Shaping a minibinder for a Rhodococcus AbiEi domain protein

How does a small helical protein grip a surface that mixes positively charged arginines, an exposed aromatic ring and the edge of a strand? That is the problem posed by this site on the AbiEi antitoxin C-terminal domain-containing protein from Rhodococcus.

The target sequence is: MTGWADSESGASGQVDPDSLLRQLAVAQAGYFTARQATGNGIGTDGFRPRIEAGLWIRIDTDLFRMSDSPQTKFDEFARWCAWYEGAAVVSHQSAADLHGMGHLQPRFLHLSTLDQRTVPSNRLALHHRVLSDRDCEVVGCFRVTTPARTAVDLAAGGVSQEVLDELVGDAITLGRVDSDELHAAVAGEPATVADRIALALLSAG

The starting binder, 70 residues long, is: SDEERRAILERVREEAERVLREEFGIDEEEVEDVVEGLLQDVSSISNLEELYDEVIEDLRQEFERRRRRR

Here is the predicted structure of the unmutated complex.
């Protein structure tokens, strides 16, 4: 890429809004919202022509996908994290499954977010929690809670100590977490949560 | 709220127990084990009230599949 215009159609020197939107969509597995499209300069009257031309696939009222984007292994995670425009993190049972911790077999897709919009799905389990950047890691085009944060979140939830022992033990055996990371992750949690993590660490040792 | 969370979890427990006992005839030891596992899976979910019907229907479908395989 050379020059500020970079495009063969850049005779006017303006940045092509479709190119800007595509750059955003690539970072989101091809997904983008109506707000993201308008924010990159594509007015709502431009949506239907692009759908009819086969450039966009409408996923729901406010979510689209570039038609030429390949679907990935974790497409459902990417879809819903894009719907949340980065305000949601894959967490709890879904994060544990993704990390290979325990055998939780989640019934729903678990997301942590403070976003209170009505979600157009009955398959999302939402957790209203504050997460810092250090609690999250990137997997492809979406964020997931770290193995340590995932274990602490589940300890704070309702899983039995037997289940917690297994998922912590799995994470340690896989080399995904150590005791220092777990101790750091429980900092600021109630003593009952910290005690459960300490018991799980003893069981793993 | 904690009170609302306890209320929805109790509703899930009661209906799951009823479904397993009355619709599928599952013995009490297995009912207790299955229901406790279900409650562990959903206990921290903030929007559980909105998912209630799906939780119960997923359970029903699982045991309907088991019944048909016998």
């Amino acid at each position: 890429m050379t020059g500020w215009a970079d495009s063969e159609s850049g005779a006017s020197g303006q940045v092509d809004p479709d190119s800007l939107l595509r750059q955003l969509a690539v970072a989101q597995a091809g997904y983008f919202t109506a707000r993201q499209a308008t924010g990159n300069g594509i007015g709502t009257d431009g949506f239907r022509p692009r759908i009819e031309a086969g450039l966009w696939i409408r996923i729901d009222t406010d979510l689209f996908r570039m038609s030429d984007s390949p679907q990935t292994k974790f497409d459902e995670f990417a879809r819903w994290c894009a719907w949340y425009e980065g305000a949601a993190v894959v967490s709890h049972q879904s994060a544990a499954d993704l990390h290979g911790m325990g055998h939780l077999q989640p019934r729903f897709l678990h997301l942590s977010t403070l976003d209170q919009r009505t979600v157009p799905s009955n398959r999302l389990a939402l957790h209203h929690r504050v997460l810092s950047d250090r609690d999250c890691e990137v997997v492809g085009c979406f964020r997931v809670t770290t193995p340590a944060r995932t274990a602490v979140d589940l300890a704070a939830g309702g899983v039995s100590q037997e289940v917690l022992d297994e998922l912590v033990g799995d994470a340690i055996t896989l080399g995904r977490v150590d005791s220092d990371e777990l101790h750091a992750a429980v900092a600021g949690e109630p003593a009952t949560v910290a005690d459960r993590i300490a018991l799980a660490l003893l069981s793993a040792g | 709220s904690d009170e609302e969370r306890r209320a929805i979890l109790e509703r899930v427990r009661e209906e799951a127990e009823r479904v397993l006992r009355e619709e599928f005839g599952i013995d009490e030891e297995e009912v207790e084990d299955v229901v406790e596992g279900l409650l562990q899976d959903v206990s921290s979910i903030s929007n559980l009230e909105e998912l209630y019907d799906e939780v119960i229907e997923d359970l029903r479908q699982e045991f309907e599949r088991r019944r048909r395989r016998r």

Every structure and binding verdict here comes from computation, not experiment. Each step changes the parent sequence, meaning the best design so far. Residues numbered up to 70 are the binder's, and all higher numbers are the target's.

In the binder's third helix, L51 and E54 lie against the target's F108 and N122, while E54 and E62 form salt bridges with R123 and R107, respectively. What do L51Y, E54D and E62S together do to binding? It is predicted to become much weaker. No reliable bound structure emerges, so contacts cannot tell us which change is responsible.

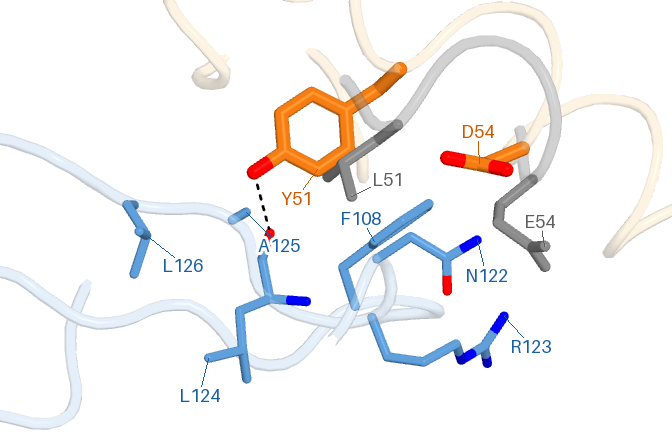
L51Y and E54D near F108, N122 and R123, with old side chains gray, new ones orange and target residues blue. Only one of the repeated predictions is pictured each time, with dashes for its possible hydrogen bonds; the text follows the consensus of the predictions, so the two can differ.

In the second helix, L38 rests on R107 and D41 pairs with its charge. Can we order L38E and D41L, plus E54M beside R123, without worrying about losing binding? No, it is expected to drop. E38 now pairs with R107, and L41 and M54 touch F108, but this apparently does not repay the lost polar contacts.

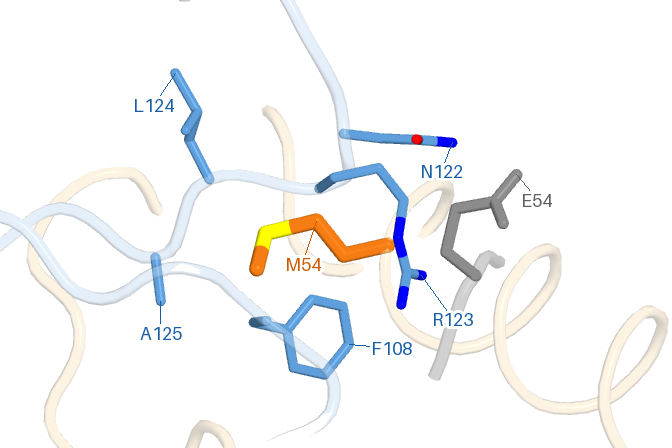
E54M beside F108, N122 and A125.

D58, in the third helix, forms a salt bridge with R123. Is the D58A variant predicted to bind more strongly? No, it appears to bind more weakly. Alanine makes no lasting target contact, which suggests that the negative charge is useful here.

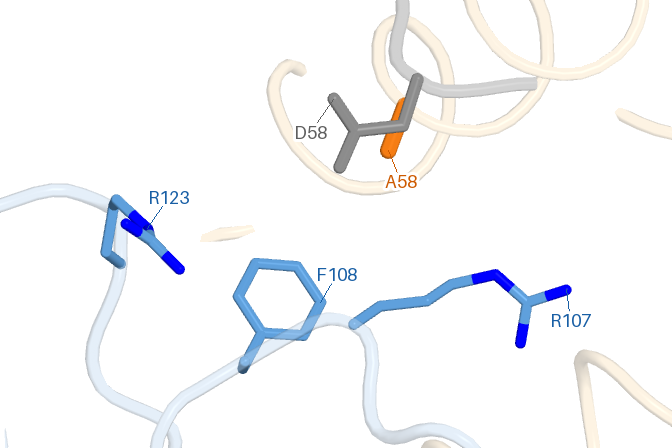
D58A near R107, F108 and R123.

D41 and E54 pair with arginines, and S44, in the loop between the second and third helices, hydrogen-bonds to H127 through its backbone. Is a variant with D41G, S44K and E54M at least as good as the parent sequence? No, it is predicted to fall far short. Its placement on the target is uncertain, leaving the cause open.

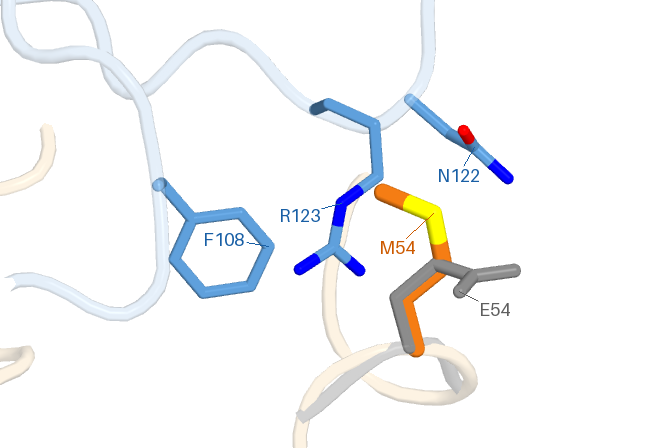
E54M near F108, N122 and R123, with the variant laid onto the earlier pose.

The loop residue N47 hydrogen-bonds to the backbone of L124 and L126. Could you tell whether N47A improves affinity? Predicted affinity drops sharply, and no dependable complex forms. Alanine has no side-chain amide to bond with the strand edge, so the change probably removes an anchor.

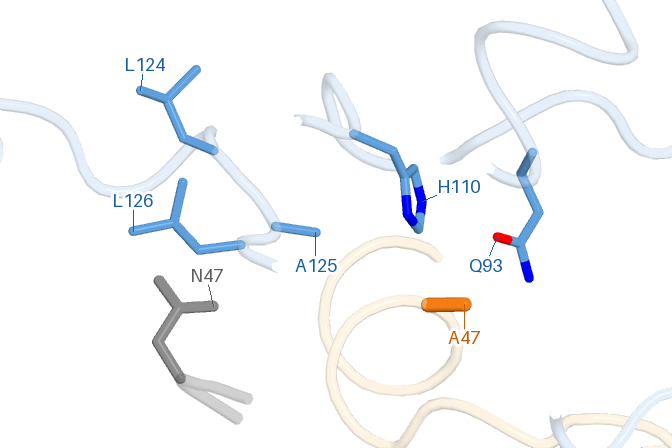
N47A near L124, A125 and L126, with the variant laid onto the earlier pose.

Nearby, I45 nestles against H110 and A125. What consequence does I45F have? Modelled binding becomes weaker. Phenylalanine reaches the same two residues, but Q40, D41 and E62 each lose a polar contact, perhaps because the larger ring nudges the binder out of position.

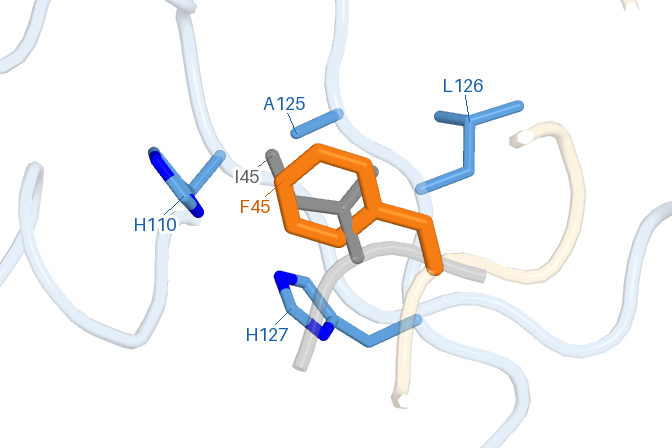
I45F against H110 and A125.

Can we safely order I45H, at that same contact with H110 and A125? No, binding is expected to fall steeply. There is no trustworthy pose to inspect, but a polar ring is plausibly a poor substitute for a branched hydrocarbon.

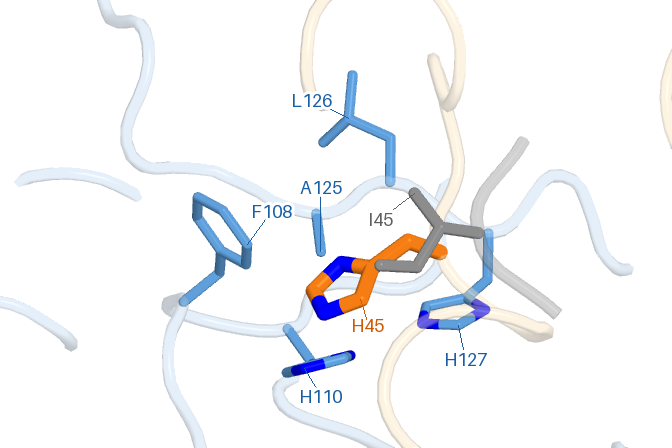
I45H near H110, A125 and H127, with the variant laid onto the earlier pose.

E54 touches F108, hydrogen-bonds to N122 and pairs with R123. Is E54K predicted to bind more strongly? No, it appears weaker. Lysine still touches F108 and N122 but makes neither polar link, and D41 loses its bridge to R107. A positive charge so near the arginines may be unwelcome.

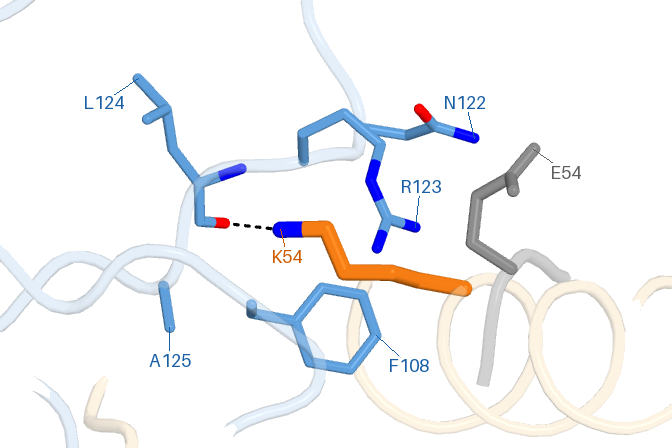
E54K beside F108, N122 and R123.

L38 and D41 contact R107, and I45 sits on H110 and A125. We need to match the parent sequence, so do L38Q, D41A and I45M clear that bar? No, the prediction falls far below it. Q38 has no stable partner, A41 only grazes Q93 and M45 keeps just A125, so several losses probably add up.

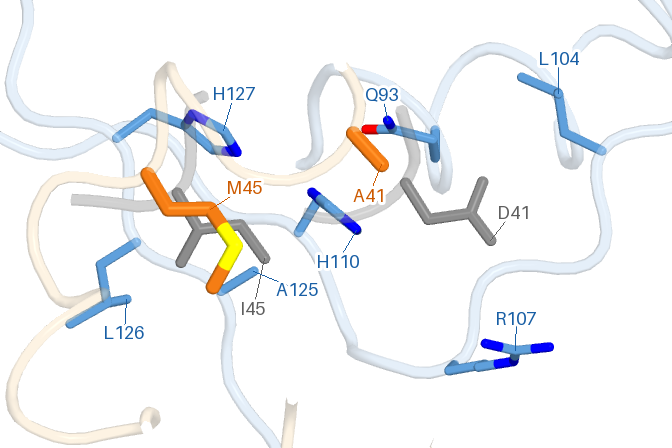
I45M and D41A near Q93, R107, H110 and A125.

Return to E54, with its bonds to N122 and R123. Would you say E54A improves affinity? Yes, predicted affinity improves. Alanine still touches F108 and N122, while S46 gains contact with H127 and loses one bond to L126. The glutamate's bonds seem dispensable, perhaps because they barely repay the cost of shedding water, though the contacts do not clearly explain the gain. E54A joins the parent sequence.

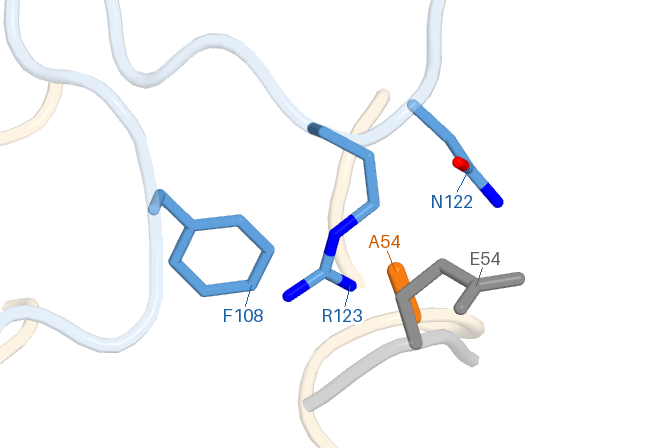
E54A beside F108, N122 and R123.

In the second helix, G37 has no regular partner and S43 bonds to the backbone of G157, while D58 in the third pairs with R123. What follows from G37S, S43A and D58A? Computed binding becomes much weaker. S37 and A58 hold nothing on the target, and A43 only brushes G157. D58A was harmful alone, so it likely contributes.

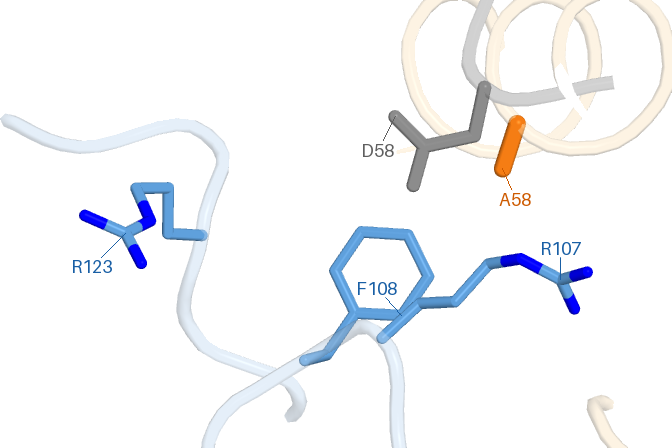
D58A near R107, F108 and R123.

S43 and N47 both bond to target backbone, and L59 in the third helix grazes R107. Can we order S43L, N47V and L59Y without concern? No, binding is predicted to drop greatly. The binder adopts a different pose in which none of the three keeps a target contact. Losing the N47 amide is a plausible cause, given N47A.

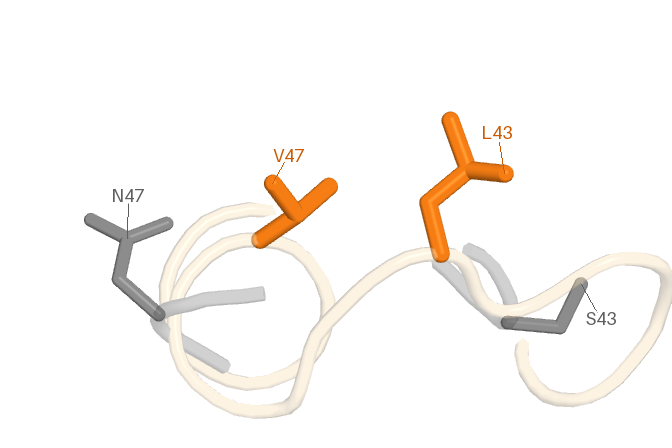
N47V and S43L, with the old binder laid onto the new pose and no target residue close enough to draw.

L38 leans on R107, S44 bonds to H127, and I45 meets H110 and A125. Is a variant with L38D, S44P and I45L predicted to bind more strongly? No, it appears far weaker. The pose changes and all three positions disengage. Proline restricts the backbone and lacks an amide hydrogen, so it may distort the loop, but its effect is not isolated.

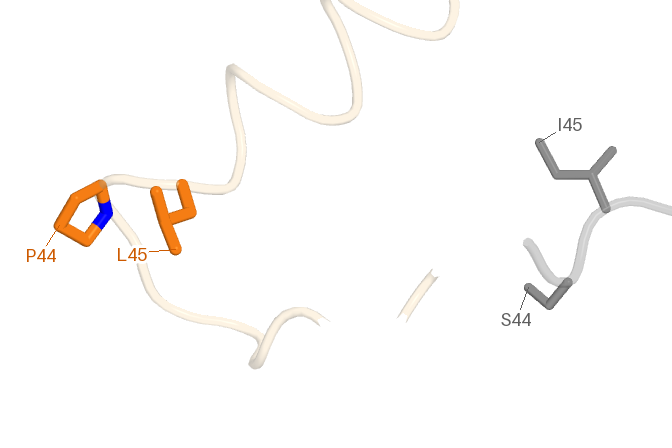
I45L and S44P, with the old binder laid onto the new pose and no target residue within drawing range.

D41 pairs with R107 and bonds through its backbone to Q93, L51 touches F108, N122 and A125, and Q61 in the third helix has no regular partner. Do D41E, L51M and Q61E at least match the parent sequence? Yes, they are predicted to surpass it. E41 trades the salt bridge for hydrogen bonds to H110 and the backbone of R107 and F108. M51 lies against F108, L124 and A125, while E61 stays unengaged. Glutamate's extra carbon plausibly supplies useful reach, although the changes are not separated. All three enter the parent sequence.

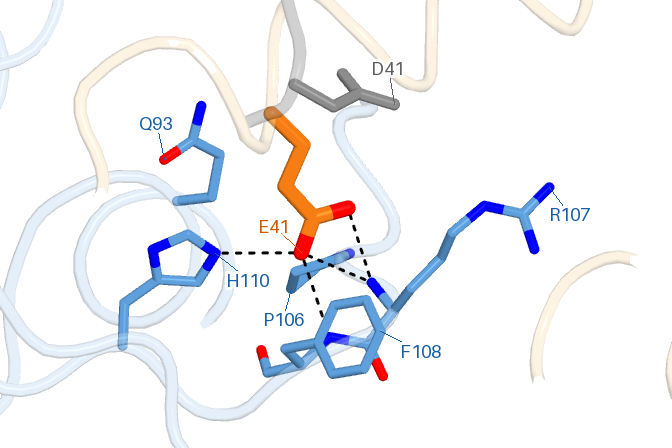
D41E among Q93, P106, R107, F108 and H110.

I45 and M51 now share contact with A125, and L59 skims R107. Can you tell whether I45V, M51H and L59F improve affinity? Modelled affinity drops sharply. H51 bonds to the backbone of L124 and F59 meets R107, but V45 loses H110 and H51 loses A125. Thinner nonpolar packing may outweigh the additions.

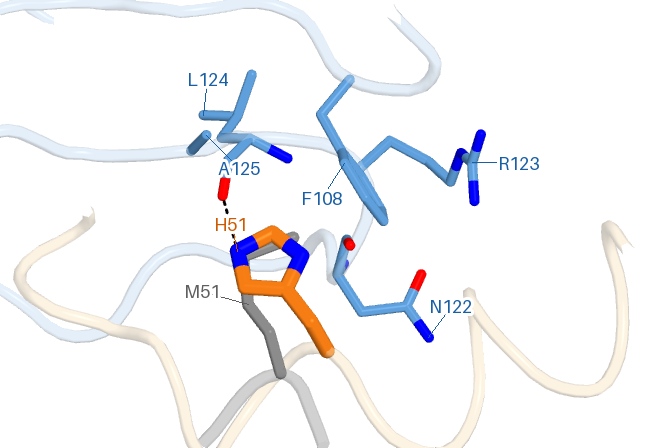
M51H near F108, L124 and A125.

L38 only grazes R107, E41 holds its hydrogen-bond network, and I45 rests on H110 and A125. What do L38F, E41Q and I45Y do to binding? It is predicted to weaken greatly. Y45 adds contact with H127, but F38 finds no partner and Q41 merely brushes G157. Both the lost network and the bulky ring at 45 could be to blame.

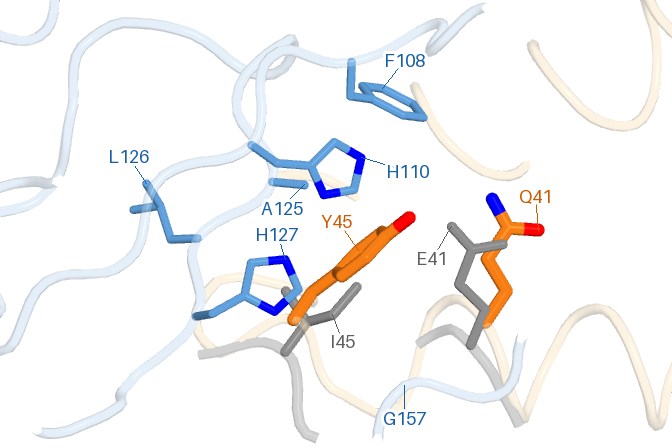
E41Q and I45Y near H110, A125, H127 and G157, with the old binder laid onto the new pose.

E41 bonds to H110 and the backbone of R107 and F108. Can we order E41V alone without risking binding? No, a large loss is expected. Valine scarcely reaches Q93, and Q40 and S43 lose their bonds to Q93 and G158. This supports the idea that glutamate's long, polar side chain anchors the second helix.

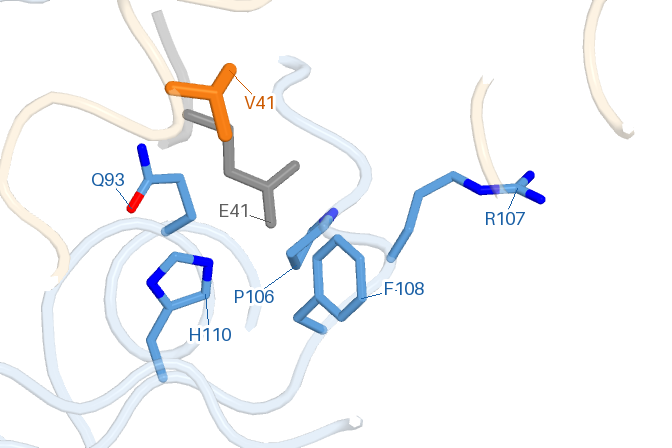
E41V near Q93, R107, F108 and H110.

The best design overall carries D41E, L51M, E54A and Q61E, and is predicted to bind far better than the starting binder.

Its sequence is: SDEERRAILERVREEAERVLREEFGIDEEEVEDVVEGLLQEVSSISNLEEMYDAVIEDLREEFERRRRRR

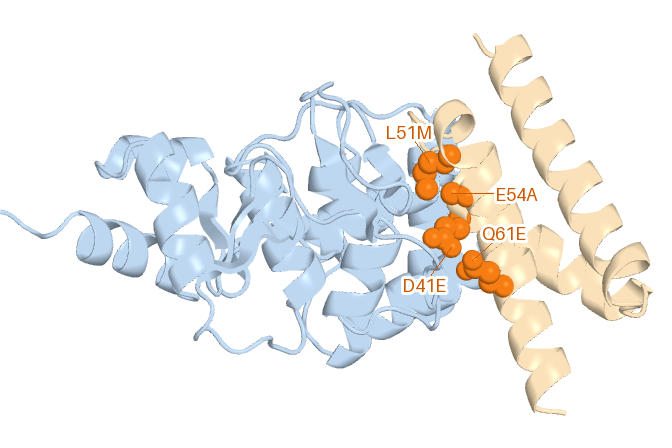
The final complex, with the target pale blue, the binder pale orange and side chains that differ from the start as orange spheres.

What, then, does this target want? The predictions favor a loop fitted to its strand edge, with asparagine at 47 bonding to the backbone of L124 and L126, the backbone of S46 pairing with L126, and isoleucine at 45 against H110 and A125. In the second helix they favor glutamate at 41, reaching H110 and the backbone of R107 and F108, while Q40 and S43 hold the target loop from G158 to S160.

In the third helix, the favored design covers F108 with nonpolar M51 and V55, and meets the arginines with acidic D58 and E62. Charge needs careful placement, since alanine is predicted to hurt at 58 but help at 54. The predictions argue against rings at 45, lysine at 54, valine at 41 and removal of the amide at 47 or the acid at 58.